The target is a DNA-binding protein from Acinetobacter.

Target sequence: MSRLTKLDRMTHAEKEAAKKEFWEAADNQTFPPETVAIVMHVSLPWLQKKRCEGGGIPFSKPHKRQVNYMKSDVLAYIEQNKMAHTA

Starting minibinder sequence: MSFKEAFELLDNRFAEVEYSPLEKFSNTISPALDIILKNYTPESEKERVIYNFLLEYALKVRDAIRKGNDEDEVFALFVELIEILDDMEEILQ

Modelled complex:
Amino acid sequence: MSRLTKLDRMTHAEKEAAKKEFWEAADNQTFPPETVAIVMHVSLPWLQKKRCEGGGIPFSKPHKRQVNYMKSDVLAYIEQNKMAHTA
Amino acid sequence: MSFKEAFELLDNRFAEVEYSPLEKFSNTISPALDIILKNYTPESEKERVIYNFLLEYALKVRDAIRKGNDEDEVFALFVELIEILDDMEEILQ
Repeated sequence: MSRLTKLDRMTHAEKEAAKKEFWEAADNQTFPPETVAIVMHVSLPWLQKKRCEGGGIPFSKPHKRQVNYMKSDVLAYIEQNKMAHTA
Repeated sequence: MSFKEAFELLDNRFAEVEYSPLEKFSNTISPALDIILKNYTPESEKERVIYNFLLEYALKVRDAIRKGNDEDEVFALFVELIEILDDMEEILQ
């Protein structure tokens, strides 16, 4: 009976809305890890691993337990790591 | 120990080790959960639900330590503990 994350509780419609909000946002708008996970098709633990290891998407912490990612930083990370897709 | 004191203990320990190596995270969080479970008694139905999650996760973190702090397991526990802390903070409001 594990504690479900916010991402696990989101409906398909809510996830689609989060993706739309991300893509429509200004480049300097920030987003929580849930939105970034949805956009990148990765898990929240994967994002935490990258934050701990370094070399992942730059992030800011406005409060304890809160992480924000800037849209432009997310896009830059995706671009830097897409060479496997361009083959 | 009050519910507020339990929240602050766990929240502060979490903040101390949020970006630390996995062994430091699990070795810091496990004792914090044990202290809370020993000294805090829930006073409402909402608090009892929280207490049951804290007990469940204390067991999971101890199991992760015994198994050598498997990376995937510990990072999953990390994100799930954030949800528990957020629930505790909401109850305090």

All structures and binding effects described here are computed, and none has been measured.

The first step is F14D, in helix 1 of the binder, and predicted affinity falls. Phe14 only grazes target Arg65. An aspartate could in principle pair with that arginine, but the variant has no reliable pose, so its contacts cannot be read. Aspartate's poor fit in helices is one possible cause. The starting design remains the reference, the best design so far.

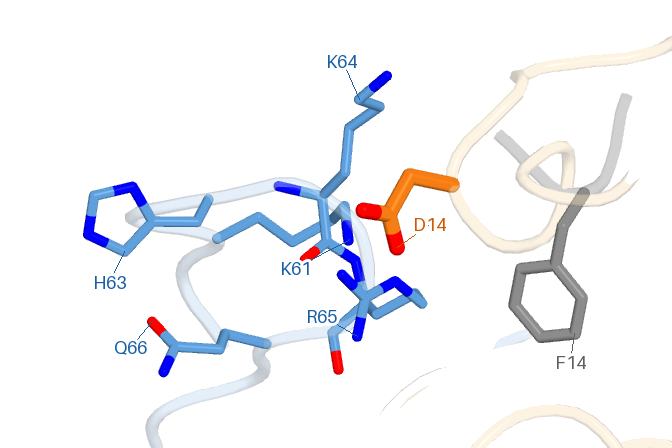
F14D laid onto the earlier pose, with the old side chain gray, the new one orange, and target residues including Lys64 and Arg65 blue. In every panel, a dashed line is a polar contact in that particular model; the discussion ignores those that don't recur across predictions.

K60R, in helix 3, is predicted to be about neutral. Lys60 hydrogen-bonds to target Ser2, whereas Arg60 just brushes target Arg3. The positive charge is retained, and the hydrogen bond appears to matter little. The mutation is not kept.

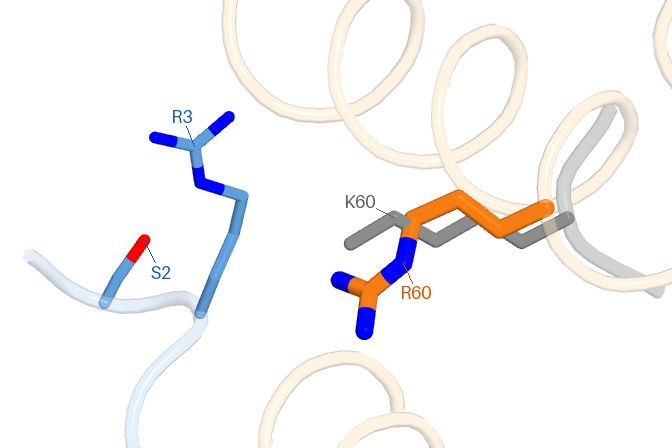
K60R beside target Ser2 and Arg3.

With F75Y, in helix 4, the modelled interaction gets stronger. Both rings lie against target Pro45, Gln48, Lys49 and Cys52, while elsewhere binder Ala15 loses contact with target Lys64. The contacts do not explain the gain, though a hydroxyl may suit this partly polar patch. Tyr75 enters the reference.

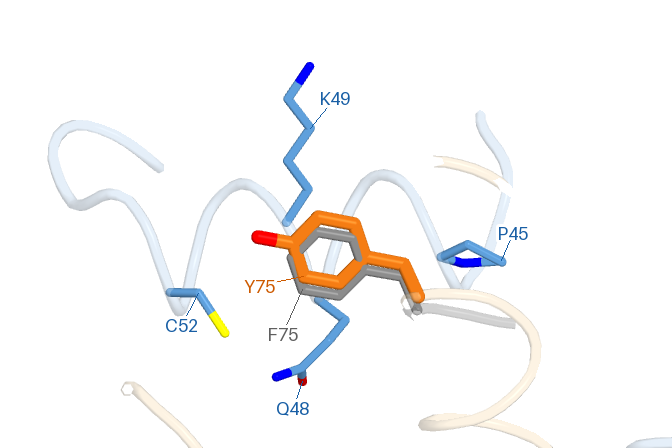
F75Y against target Pro45, Gln48, Lys49 and Cys52.

F7E in helix 1 comes with K60F in helix 3, and predicted affinity falls sharply. In the reference, Phe7 rests on target Arg65 and Lys60 hydrogen-bonds to target Ser2; the variant cannot be placed with confidence. Exchanging a ring for a charge and a charge for a ring may disturb the binder's own packing, but neither mutation is isolated. Both are dropped.

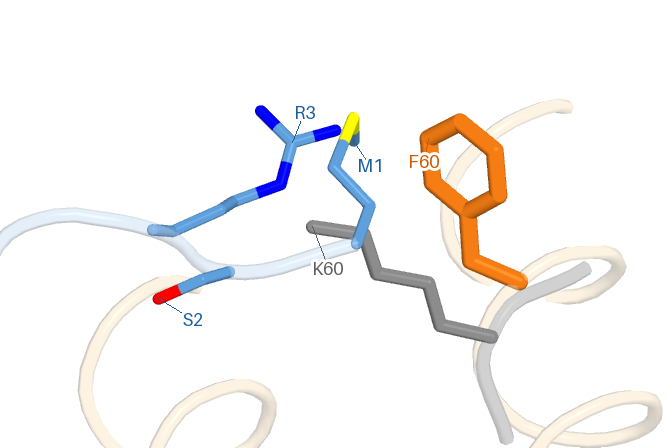
K60F near target Met1, Ser2 and Arg3.

E56Y in helix 3 and F78K in helix 4 are together predicted to be beneficial. Glu56 touches target Met1 and hydrogen-bonds to its backbone, while Tyr56 has no lasting partner. Lys78 lies against target Gln48 as the phenylalanine does, presumably using its aliphatic stem. Binder Glu83 and Asp86 gain contacts with target Lys6, the latter a salt bridge, while binder Glu18, Tyr19 and Glu83 lose contacts with target Gln48, Phe59 and Arg3, respectively. The credit cannot be divided, and both mutations carry forward.

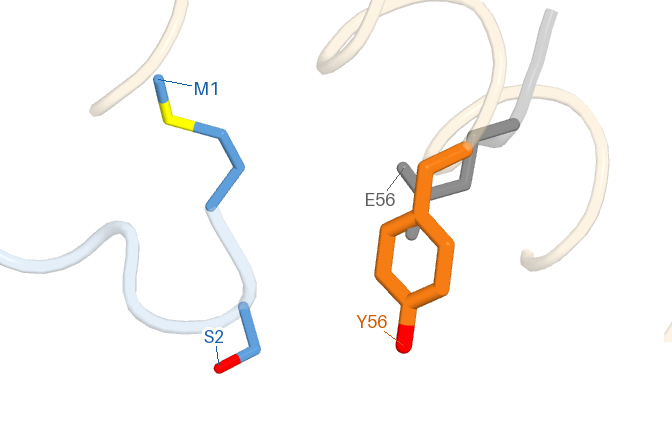
E56Y near target Met1 and Ser2.

Next, F7L in helix 1 accompanies the reversion Y56E, and predicted affinity rises. Leu7 gives up the phenylalanine's faint contact with target Arg65, and Glu56 recovers its hydrogen bond to the backbone of target Met1. That bond may help, although the step does not separate it from the change at position 7. The reference now differs from the start by F7L, F75Y and F78K.

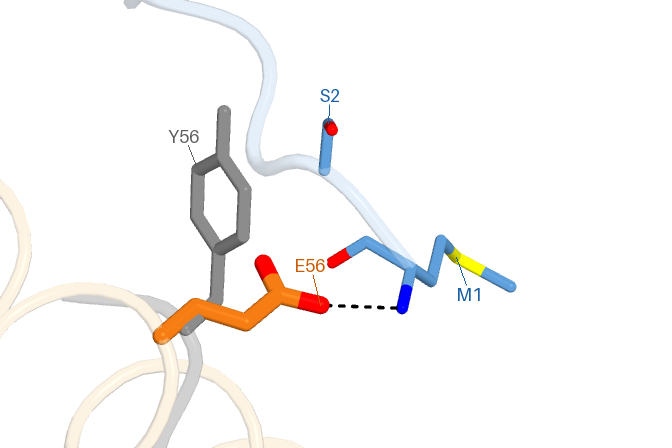
Y56E with target Met1 and Ser2.

Y75F and I82G, both in helix 4, make the modelled interaction weaker. Phe75 covers the same target patch as Tyr75, while Gly82 loses most of the isoleucine's contact with target Arg65. The salt bridge to target Lys49 passes from binder Asp72 to Glu71, and binder Tyr19 loses a hydrogen bond to target Lys61. Since F75Y alone is favorable, removing the hydroxyl plausibly contributes. The reference stands.

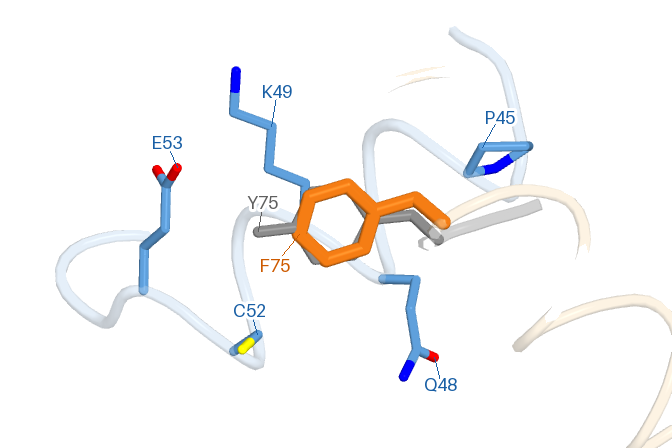
Y75F among target Pro45, Gln48, Lys49, Cys52 and Glu53.

Combining E56I in helix 3 with D72W in helix 4 is predicted to be strongly deleterious. Glu56 bonds to the backbone of target Met1, and Asp72 forms a salt bridge with target Lys49. Neither hydrophobic replacement can reproduce those interactions, and the binder sheds negative charge opposite a basic surface. With no dependable pose for the variant, this explanation is tentative. Neither mutation is kept.

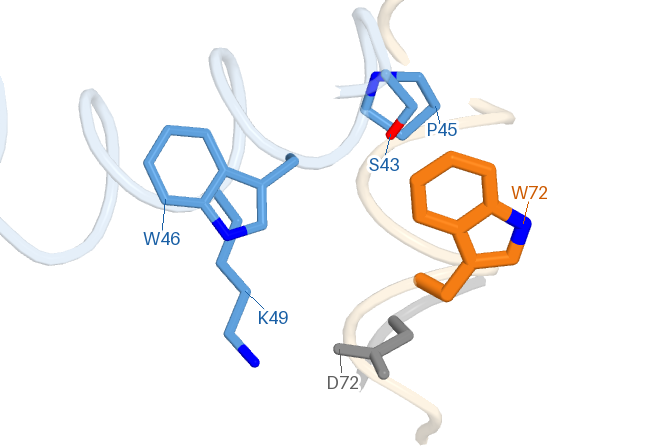
D72W laid onto the earlier pose, near target Pro45, Trp46 and Lys49.

When L7F in helix 1 is paired with I82G in helix 4, predicted affinity rises. Leu7 has no stable target contact and Ile82 leans on target Arg65; afterwards, Phe7 and Gly82 each only skim that arginine. Binder Ala15 regains target Lys64, while the bonds from binder Tyr19 to target Lys61 and from binder Asp72 to target Lys49 disappear. These contacts offer no clear explanation. I82G appears in both a losing and a winning pair, so its own effect is unresolved. This variant becomes the reference.

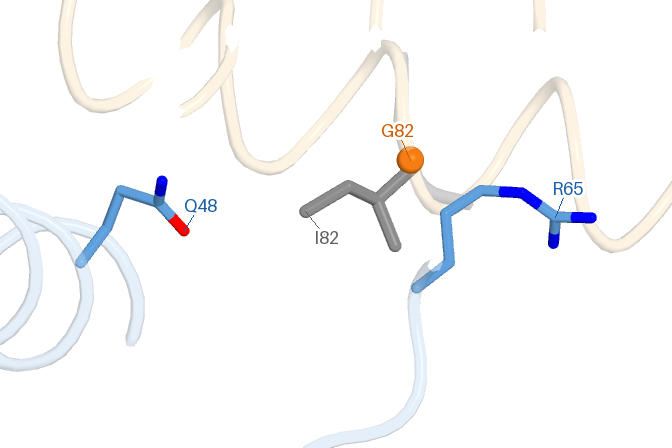
I82G with target Gln48 and Arg65.

N12D in helix 1 and Y75N in helix 4 weaken the modelled interaction. Asp12 turns the asparagine's hydrogen bond with target Lys64 into a salt bridge. Asn75 still meets target Pro45, Gln48 and Lys49, but loses target Cys52 and the hydrogen bond that Tyr75 makes to target Glu53 in this reference. The shorter reach at position 75 may outweigh the new charge pair. Both mutations are discarded.

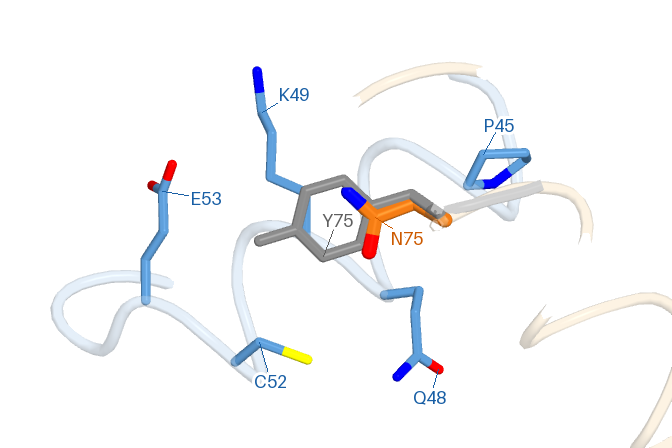
Y75N facing target Pro45, Gln48, Lys49, Cys52 and Glu53.

F14W in helix 1, together with K78M in helix 4, is predicted to be deleterious. Trp14 sits against target Arg65, as Phe14 now does. Met78 scarcely reaches target Gln48, where Lys78 makes close contact, and binder Ala76 comes away from target Pro45. Helix 4 may be less well seated, though the bulkier ring could also be responsible. The reference is unchanged.

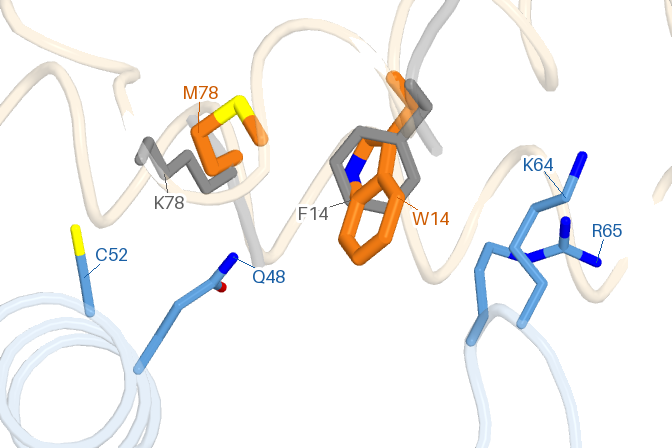
F14W and K78M with target Gln48, Cys52, Lys64 and Arg65.

With E56T in helix 3 and D86Q in helix 4, predicted affinity falls steeply. Position 56 has only marginal contact with the target's N-terminus before and after. Asp86, however, forms salt bridges with target Lys6 and Arg65, and neutral Gln86 retains just a light touch on the arginine. Binder Glu83 also loses a backbone hydrogen bond to target Arg3. The missing charge at position 86 is the likelier cause, and the pair is dropped.

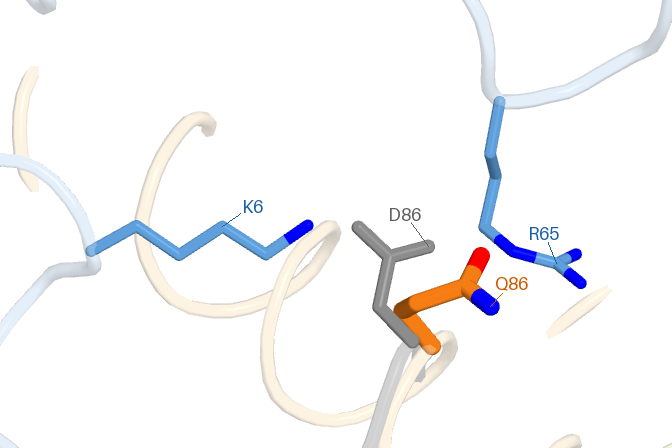
D86Q with target Lys6 and Arg65.

Y19N, in the loop after helix 1, and D87N, in helix 4, leave the modelled interaction much weaker. Tyr19 nestles against target Arg51, Cys52 and Lys61, and Asp87 pairs with target Arg3. The variant yields no trustworthy pose. Losing either the broad ring or the charge could account for this, and neither mutation carries forward.

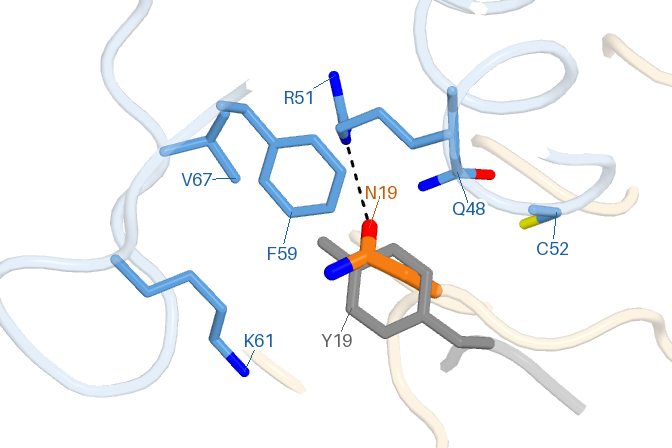
Y19N near target Arg51, Cys52, Phe59 and Lys61.

F14Y in helix 1 plus E18A in the following loop is predicted to be highly deleterious. Tyr14 preserves the ring contact with target Arg65. Ala18 makes a backbone hydrogen bond to target Gln48 but cannot keep the glutamate's salt bridge with target Lys61. That points to the lost charge, without excluding a cost from the new hydroxyl at position 14. The reference holds.

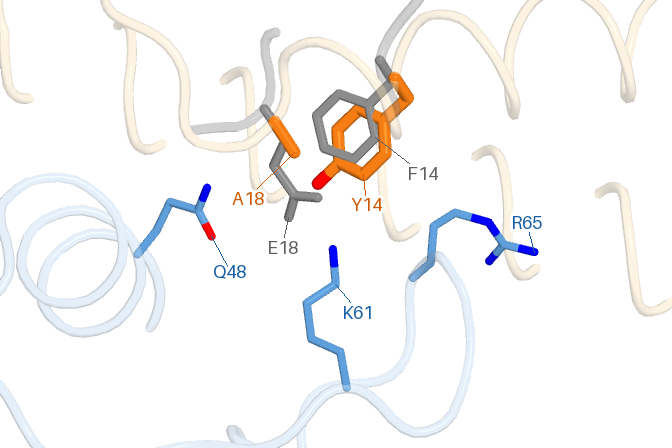
E18A and F14Y with target Gln48, Lys61 and Arg65.

The next step combines Y19M in the loop with L85Q in helix 4, and predicted affinity falls a long way. Met19 keeps target Arg51 and Cys52 but trades target Lys61 for Phe59. Gln85 still lies against target Arg65, as Leu85 does. The contacts change little for so large an effect; perhaps a flexible chain and a polar amide pack less well than a ring and a leucine. Neither is retained.

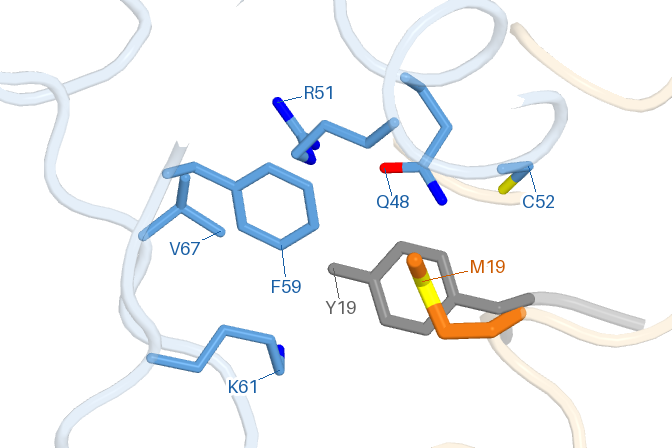
Y19M among target Arg51, Cys52, Phe59 and Lys61.

Under D11E in helix 1 and K78L in helix 4, the modelled interaction gets weaker. Asp11 forms salt bridges with target Lys64 and Arg65, whereas the longer Glu11 keeps only the bridge to the arginine and merely rests on the lysine. Binder Asn12 and Ala15 lose that lysine too, although the binder's loop gains contacts with target Gln48, Cys52 and Phe59. Leu78 maintains contact with target Gln48. A looser hold on target Lys64 is a plausible cause, and the reference stays.

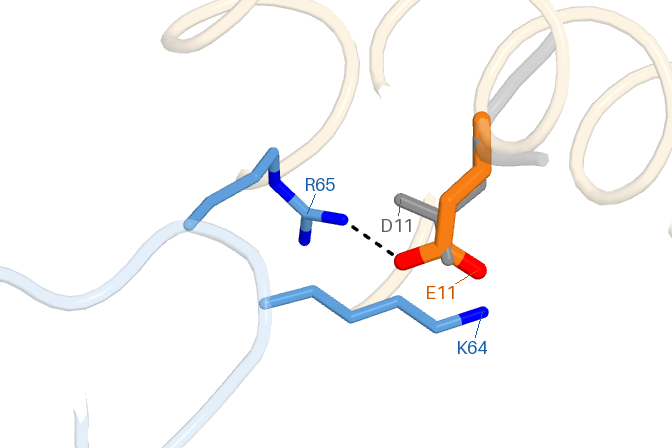
D11E beside target Lys64 and Arg65.

Y75R and E83F, both in helix 4, are predicted to be severely deleterious. Tyr75 spans the target helix from Pro45 to Glu53. Glu83 forms a salt bridge with target Arg3, lies along target Thr5 and Lys6, and hydrogen-bonds to the backbone of the latter. No reliable pose emerges, but phenylalanine cannot supply those polar side-chain interactions, and arginine would bring positive charge near target Lys49. Both mutations are set aside.

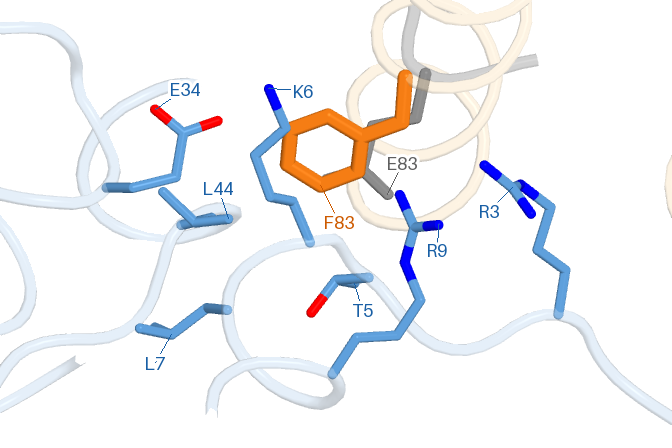
E83F near target Arg3, Thr5, Lys6, Arg9 and Glu34.

With N12Y in helix 1 and Y19E in the loop, predicted affinity falls heavily. Tyr12 loses the asparagine's hydrogen bond to target Lys64 and finds no steady replacement. Glu19 forms salt bridges with target Arg51 and Lys61 but gives up the tyrosine's contact with target Cys52. The pose shifts: binder residues 20 to 22 engage target Gln48 and Cys52, binder Tyr75 leaves target Lys49 and Cys52, and binder Phe53 leaves target Arg3. The new charge pairs apparently cannot repay the lost contacts, and the variant is not kept.

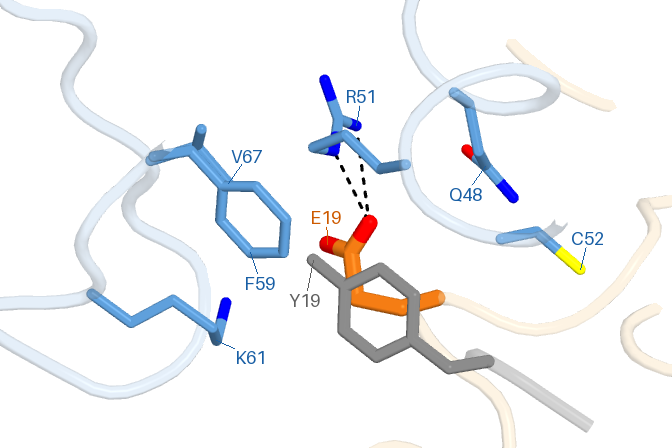
Y19E with target Gln48, Arg51, Cys52 and Lys61.

The best design overall is the reference produced by L7F and I82G. It differs from the start by F75Y, F78K and I82G, has a confidently modelled interface, and ranks far above the start in predicted affinity.

Final sequence: MSFKEAFELLDNRFAEVEYSPLEKFSNTISPALDIILKNYTPESEKERVIYNFLLEYALKVRDAIRKGNDEDEVYALKVELGEILDDMEEILQ

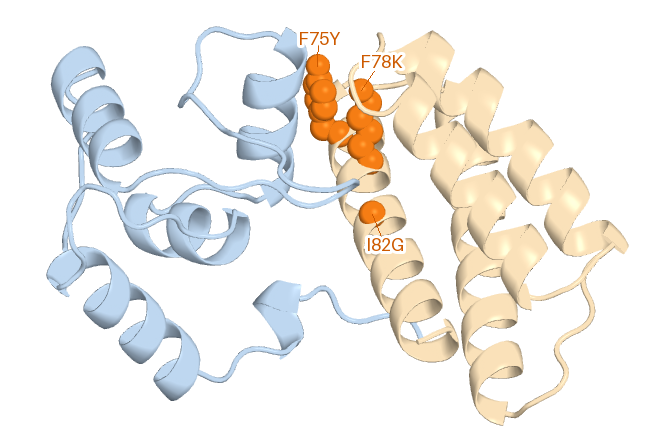
The final complex, with the target pale blue, the binder pale orange, and the side chains that differ from the start as orange spheres.

The predictions favor a binder that meets this target's basic residues with well-placed acids. Binder Asp11 pairs with target Lys64 and Arg65, Glu18 with target Lys61, Glu83 and Asp87 with target Arg3, Asp86 with target Lys6 and Arg65, and Glu89 with target Arg65. Reach may matter along with charge, as the shorter acid appears preferable at position 11.

They also favor tyrosine at binder positions 19 and 75. Tyr19 covers target Arg51, Cys52 and Lys61, while Tyr75 lies along the target helix and can hydrogen-bond to its Glu53. Around them, binder Val79 supplies hydrophobic contact with target Leu44 and Pro45, Phe53 and Ile84 with target Arg3, and Phe14 and Leu85 with target Arg65. Binder Lys78, against target Gln48, and Gly82 belong to the best combination, but only Tyr75 has a predicted benefit shown in isolation.

The changes to avoid, judging mostly from paired mutations, are neutralizing the salt-bridging acids, replacing either tyrosine with a nonaromatic residue, and putting acids in place of the binder's rings at positions 7, 14 or 19. Even beside a target lysine or arginine, the predictions favor keeping those rings over adding another negative charge.